# Reshaping a nanobody against Cas2

The site on Cas2, a bacterial CRISPR-associated endoribonuclease, poses a problem of mixed chemistry. Its strands and loops set hydrophobic side chains beside polar and charged ones, so a nanobody must fit the surface while compensating any polar group it strips of water.

The target sequence is: MLLISYDISDTKLRTRFAKFLKKFGERLQYSVFEIRNSERVLINIETQIKQYFEKKFSQNDSIIIFHMSAHCKITRYGFAKNQETDLLIL

The starting nanobody is: QVQLQESGGGLVQAGGSLRLSCAASGSIAGAILLGWYRQAPGKEREFVAAIFNGTILVYADSVKGRFTISRDNAKNTVYLQMNSLKPEDTAVYYCAVVLSRRDLQPYWGQGTQVTVSS

Here is the predicted structure of the unmutated complex.
């Protein structure tokens, strides 16, 4: 099972992403989806994020994938203020 | 960072009930994920239940209708009410917390043993 939480500022891009996720799972909240049959679906979702959606992000846009199986693995796509802070710390 | 301590595990007969508690050393009010996992002997850890974004309740199919996750933010505690227990629910139960979008690592408790006899 995956939980996908996203924050996408552009309405057209956000709507397209929601329509894409509806193919695989259910909306639980405005910007949160649950995806149940996750292994093959995860590869497809991550491919589309990397090849299409992430390339169109605004500065503060993000997608977070929670892998609710074995280890609660968490994957983030896009920008966050931590990335700017990390550069200053380096 | 946060320290988590589970309690309330034990031995119970099939059809019985237990309530697990997970006490946190700090505030969980803003946590993005509050969850329960379990690990049976010789198996991988598996997801049981979570509170996501403070309000969304999610359950594994194997526990739906039998288990209820809840929380008390004033006590910094997460609960798992387990009803209609089955021998296949026998496992070590772990609490997990993801504190925020700025700290996307899971924190784990030590685990509490639940044993369901037939």
């Amino acid at each position: 099972m995956l939980l996908i939480s996203y924050d996408i500022s552009d309405t057209k891009l956000r709507t397209r992403f929601a329509k894409f996720l509806k193919k695989f799972g259910e909306r639980l909240q405005y910007s949160v989806f649950e995806i149940r049959n996750s292994e093959r679906v995860l590869i497809n979702i991550e491919t589309q994020i990397k090849q299409y959606f992430e390339k169109k992000f605004s500065q503060n846009d993000s997608i977070i994938i929670f892998h609710m199986s074995a280890h609660c693995k968490i994957t983030r796509y896009g920008f966050a203020k931590n990335q700017e802070t990390d550069l200053l710390i380096l | 960072q946060v320290q988590l301590q589970e309690s309330g595990g034990g031995l119970v007969q099939a059809g019985g009930s237990l309530r697990l508690s997970c006490a946190a050393s700090g505030s969980i009010a803003g946590a993005i994920l509050l969850g329960w996992y379990r690990q049976a002997p010789g198996k991988e850890r598996e997801f049981v239940a979570a509170i996501f974004n403070g309000t969304i309740l999610v359950y594994a199919d194997s526990v739906k209708g039998r288990f209820t996750i809840s929380r008390d933010n004033a006590k910094n505690t997460v609960y798992l009410q387990m009803n209609s227990l089955k021998p296949e629910d026998t496992a070590v139960y772990y609490c997990a917390v993801v504190l925020s979008r700025r700290d996307l690592q899971p924190y784990w408790g030590q685990g509490t043993q639940v044993t369901v006899s037939s």

Numbering is sequential along each chain and follows no antibody scheme. Structures and outcomes alike are computed rather than measured, with each swap's effect inferred from a predicted interface.

## I32L

Here I32L, in CDR1, is examined, and it diminishes predicted binding. Both isomers rest against target F66, but in the mutant the binder's L104 loses that ring. Since size and hydrophobicity hardly change, the position of the branch probably matters. I32 stays.

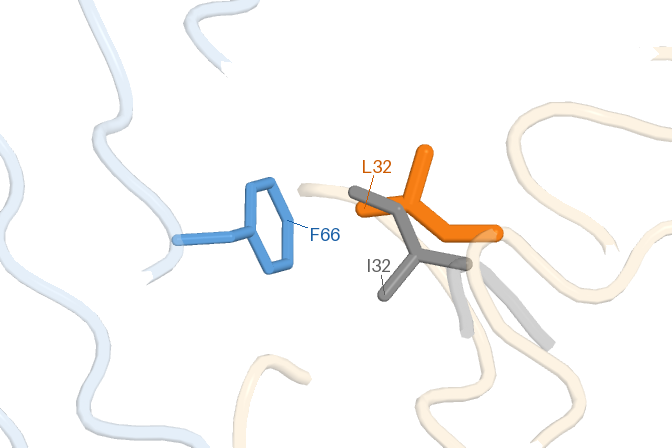
I32L beside target F66, with the old side chain gray, the new one orange and target residues blue. The close-ups each come from a single predicted structure, whose polar contacts are dashed; the text goes by what most predictions agree on, which may be fewer bonds.

## L33F

Of the running best and the L33F mutant, the better predicted binder is the running best. The CDR1 leucine contacts target M68, and phenylalanine adds F66. But the pose shifts: despite gains elsewhere, binder V98 loses target I74, and binder L104 loses target I64 and F66. In this background, accommodating the ring seems to cost more than it returns.

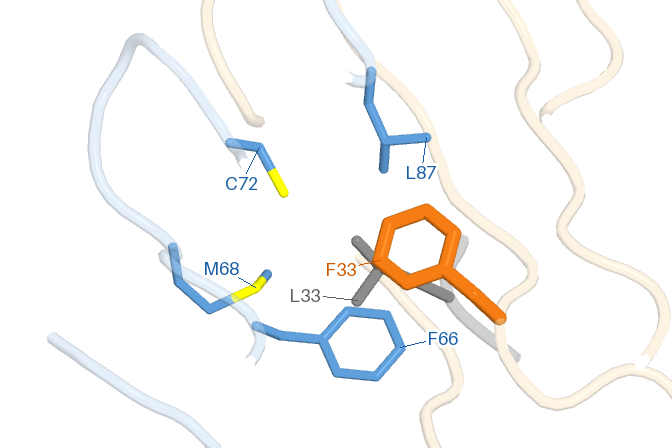
L33F with target F66, M68, C72 and L87.

## P106T

Grafting P106T onto CDR3 loosens the modelled grip. Proline sits against target C72, whereas threonine only grazes C72 and I74. A hydroxyl may be a poor substitute for nonpolar surface here, and the starting design stands.

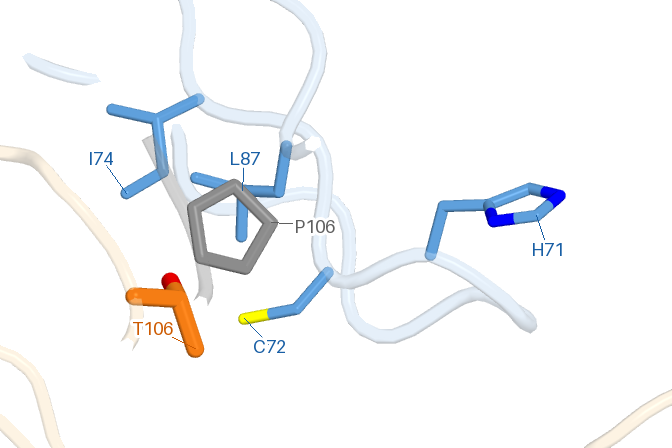
P106T with target H71, C72, I74 and L87.

## N53V

Predicted engagement intensifies with N53V, in CDR2, and this mutant becomes the running best. Asparagine hydrogen-bonds to target Q29, while valine merely brushes S5, Q29 and V32. Meanwhile binder L33 and V98 reach target F66 as binder L104 leaves it. The benefit may therefore be indirect, and the lost bond may be worth little in competition with water.

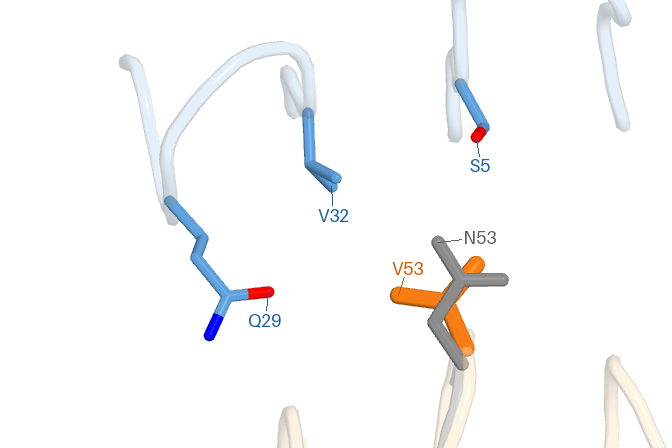
N53V near target S5, Q29 and V32, with the old binder laid onto the new pose.

## I56D

The swap examined here is I56D, also in CDR2, and it greatly diminishes predicted binding. Isoleucine covers target L28, Q29 and V32; with aspartate, the nanobody cannot be placed reliably. That leaves no new contacts to interpret, but dehydrating a carboxylate against a largely nonpolar patch is a likely penalty. I56 stays.

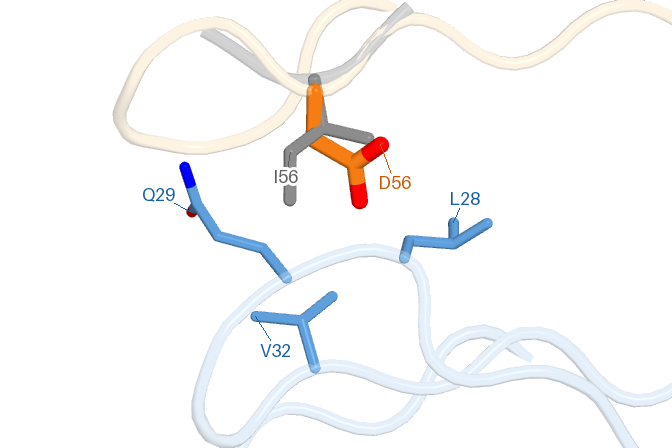
I56D near target L28, Q29 and V32, with the mutant laid onto the earlier design's pose.

## L33F and G54E

Between the running best and the mutant carrying L33F and G54E, the prediction favors the mutant, so both swaps go forward. The pose shifts, and position 33 trades target F66 and M68 for C72 and L90. The binder's framework Y37 also reaches target L90, and its F52 gains target M68 and C72.

Position 54, in CDR2, makes no persistent contact as either residue. Because L33F alone hurts the starting design, its value seems to depend on V53, E54 or both, though the gain could also come from E54 itself.

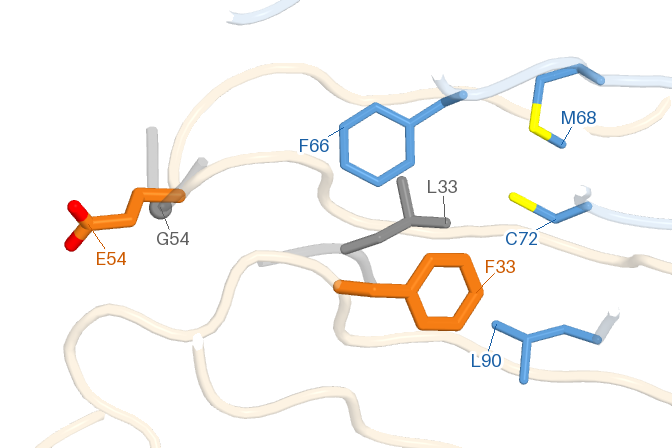
L33F and G54E with target F66, M68, C72 and L90.

## V98K and L104F

Adding V98K and L104F to CDR3 sharply loosens the predicted grip, and neither is kept. Valine lies at the fringe of target I74, L88 and L90, while leucine meets target I74, R76 and D86. The mutant has no dependable docking arrangement. A charge among aliphatic groups or an oversized ring could each be responsible.

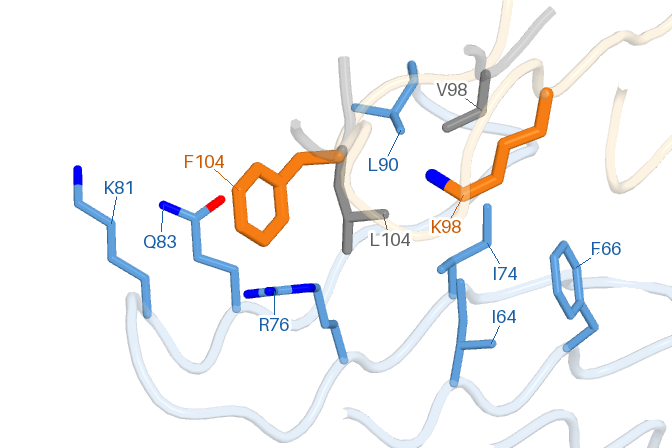
V98K and L104F with target residues including I74, R76 and L90.

## F52L and P106V

Computed engagement intensifies with F52L and P106V, making this the running best. In CDR2, leucine keeps the ring's contacts with target L3, F66 and M68, giving up only C72. Position 106 moves from target L88 to L90, while binder V98 picks up target L88 and binder V58 gains target M68. The hydrophobic surfaces appear to mesh better, though neither swap can be credited separately.

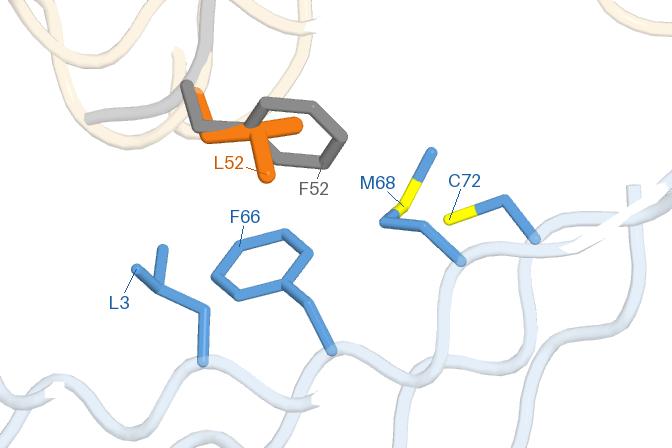
F52L with target L3, F66, M68 and C72.

## I32V and F33K

Here I32V and F33K are examined together, and predicted binding falls steeply. Valine keeps target F66 and adds I64. Lysine hydrogen-bonds to the backbone of target C72, but forfeits the ring's packing against C72, I74 and L90. One bond probably cannot repay that loss and the dehydration of a charge, although valine may contribute too. Both are dropped.

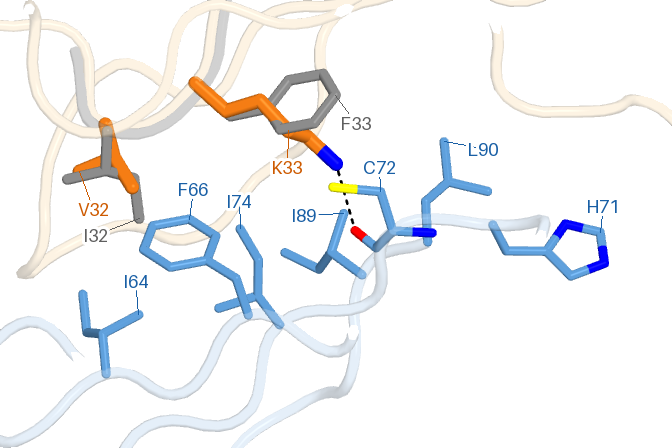
I32V and F33K with target residues including I64, F66, C72, I74 and L90.

## L52T and V98D

Set against the mutant with L52T and V98D, the running best is by far the better predicted binder. Its L52 contacts target L3, F66 and M68, and its V98 contacts target L88. The mutant docks differently, with threonine against target N44 and aspartate salt-bridged to target R36 and R40. Those bridges belong to another pose, which suggests that the polar pair no longer suits the original hydrophobic face.

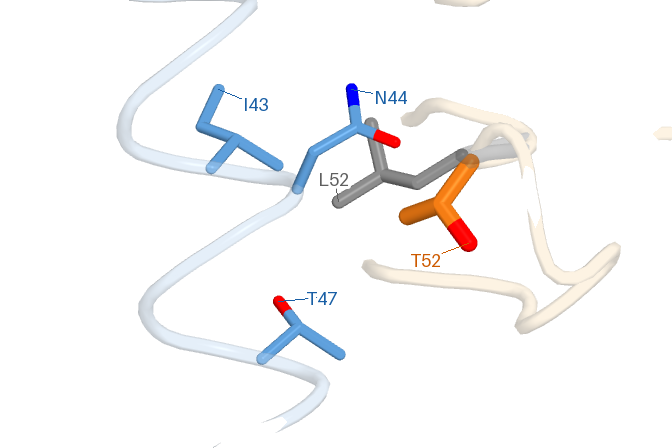
L52T near target I43, N44 and T47, with the old binder laid onto the new pose.

## R102I and D103G

Grafting R102I and D103G onto CDR3 loosens the expected grip, so neither goes forward. Arginine hydrogen-bonds to target N60, makes a backbone hydrogen bond with R76 and leans on F79; isoleucine only skims that region. Position 103 is peripheral either way. Binder R101 also loses its bonds to target S5, so the disturbance seems to travel along the loop, perhaps helped by glycine's flexibility.

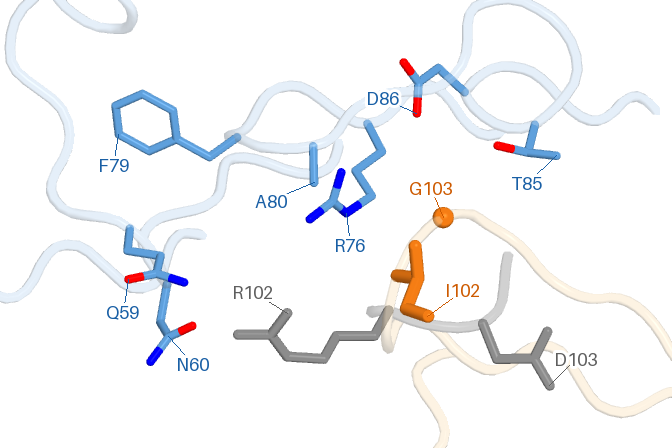
R102I and D103G with target residues including N60, R76, F79 and D86.

## I32N and L52P

Modelled engagement wanes markedly with I32N and L52P, and the running best stands. Asparagine scarcely reaches target F66, which isoleucine contacts well. Proline retains target L3 but loses leucine's F66 and M68. Binder F33 gains those two, apparently without making up the difference. Proline may also strain the CDR2 backbone.

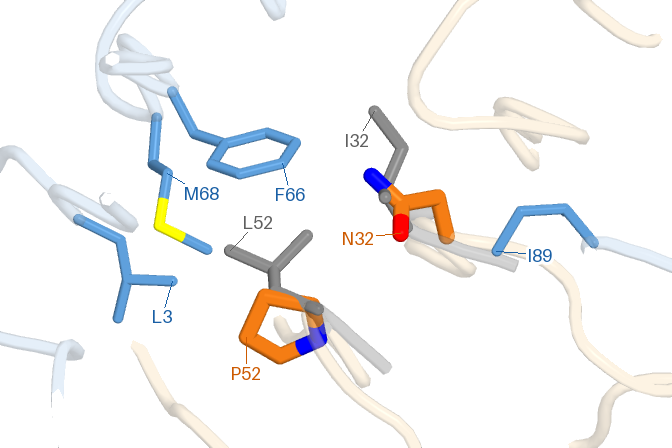
I32N and L52P with target L3, F66, M68 and I89.

## V53Y and R101W

The pair examined here, V53Y and R101W, strongly diminishes predicted binding and is discarded. Tyrosine keeps the target F66 contact that valine now makes, adding L3 and a hydrogen bond to S5. In CDR3, tryptophan retains target I64 and the backbone bond with R76, but loses arginine's hydrogen bonds to the side chains and backbones of target S5 and S62. Losing that network is a plausible cause, though tyrosine may also crowd binder L52 off target L3.

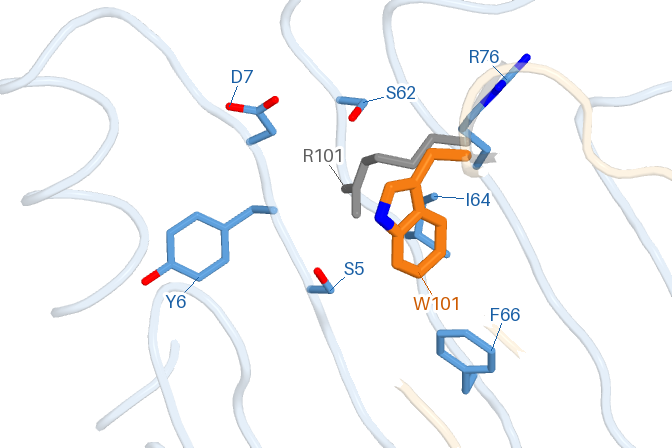
R101W with target residues including S5, S62, I64 and R76.

## V58A

Of the running best and the V58A mutant, the running best is predicted to bind far better. This CDR2 valine spans target M1 and M68, while alanine hardly reaches M68. Further away, binder F33 and Y37 lose target L90 and gain L87, and binder V98 loses target L88. Two methyl groups thus seem to help seat much of the interface.

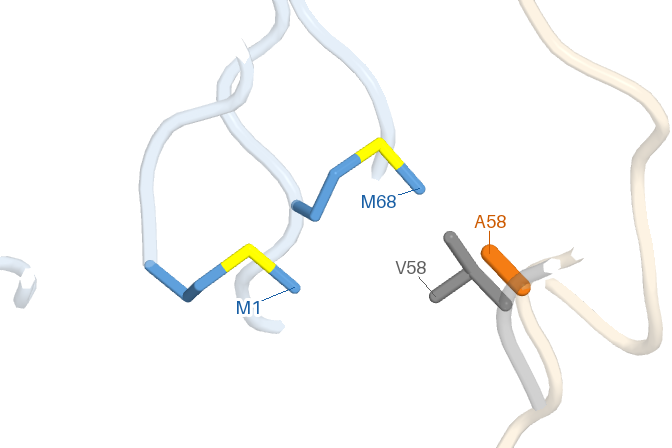
V58A with target M1 and M68.

## F33P and R102S

Introducing F33P and R102S severely loosens the computed grip, and both are set aside. The swaps remove the ring lying against target C72, I74 and L90, along with the arginine engaging target N60, R76 and F79. No trustworthy pose emerges, so lost packing, lost hydrogen bonds and backbone strain cannot be told apart.

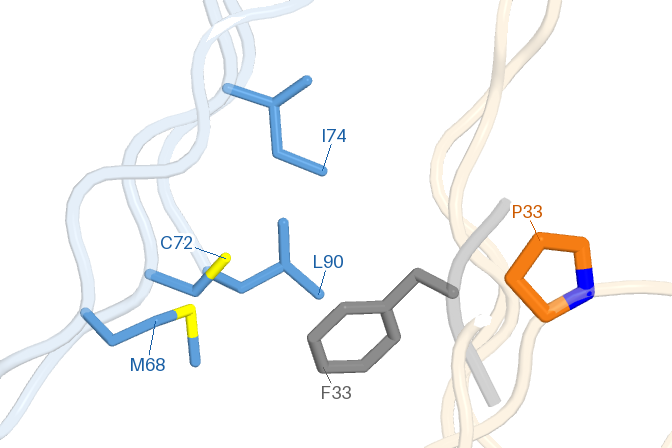
F33P near target M68, C72, I74 and L90, with the mutant laid onto the earlier design's pose.

## A96N and R102W

Predicted engagement wanes sharply with A96N and R102W, both in CDR3, and neither is kept. Position 96 exchanges a glancing contact with target L90 for one with L87. Tryptophan lies against target N60, S62 and R76 without arginine's hydrogen bonds, and binder R101 loses part of its bonding to target S5 and S62. Bulk appears not to replace those polar contacts, although asparagine may share the blame.

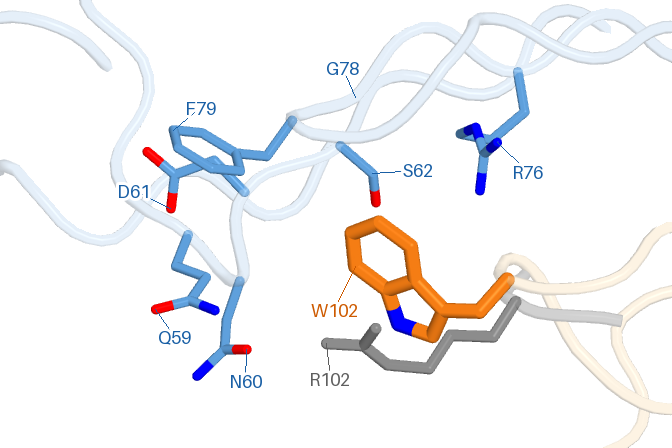
R102W with target residues including N60, S62, R76 and F79.

## N53V, L33F, G54E, F52L and P106V together

The overall best design carries these five swaps. Its interface is confidently modelled, and it is predicted to bind far better than the start.

Its sequence is: QVQLQESGGGLVQAGGSLRLSCAASGSIAGAIFLGWYRQAPGKEREFVAAILVETILVYADSVKGRFTISRDNAKNTVYLQMNSLKPEDTAVYYCAVVLSRRDLQVYWGQGTQVTVSS

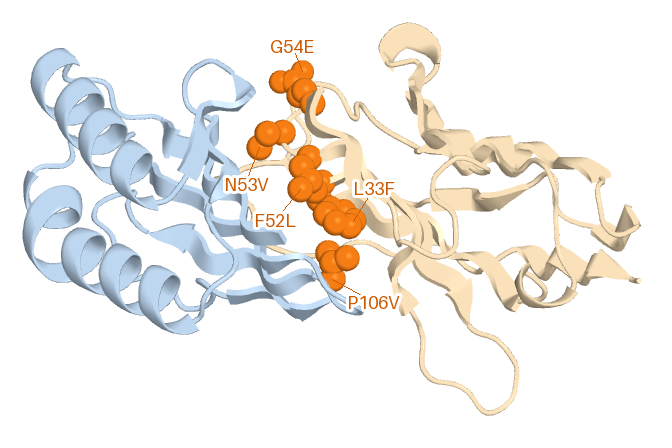
The final complex, with Cas2 pale blue, the nanobody pale orange and the side chains that differ from the start as orange spheres.

The predictions favor a binder that covers the Cas2 strands with well-fitted hydrophobic side chains. Binder I32, L52 and V53 gather around target F66, binder I56 covers target L3 and L28, and binder V58 spans target M1 and M68. Binder F33, Y37, V106 and W108 surround target L90, while binder V98 and L104 meet target L88. Shape counts as well as chemistry: isoleucine is preferred to leucine at 32, valine to alanine at 58, and phenylalanine at 33 is favored only in company with other swaps.

At the polar edge, the predictions favor arginines at binder 101 and 102, hydrogen-bonding to target S5, N60, S62 and R76, although that evidence comes entirely from paired swaps. They argue against trading those arginines for hydrophobic bulk, trimming position 58, or putting charged or polar groups into the hydrophobic contacts, most clearly at position 56.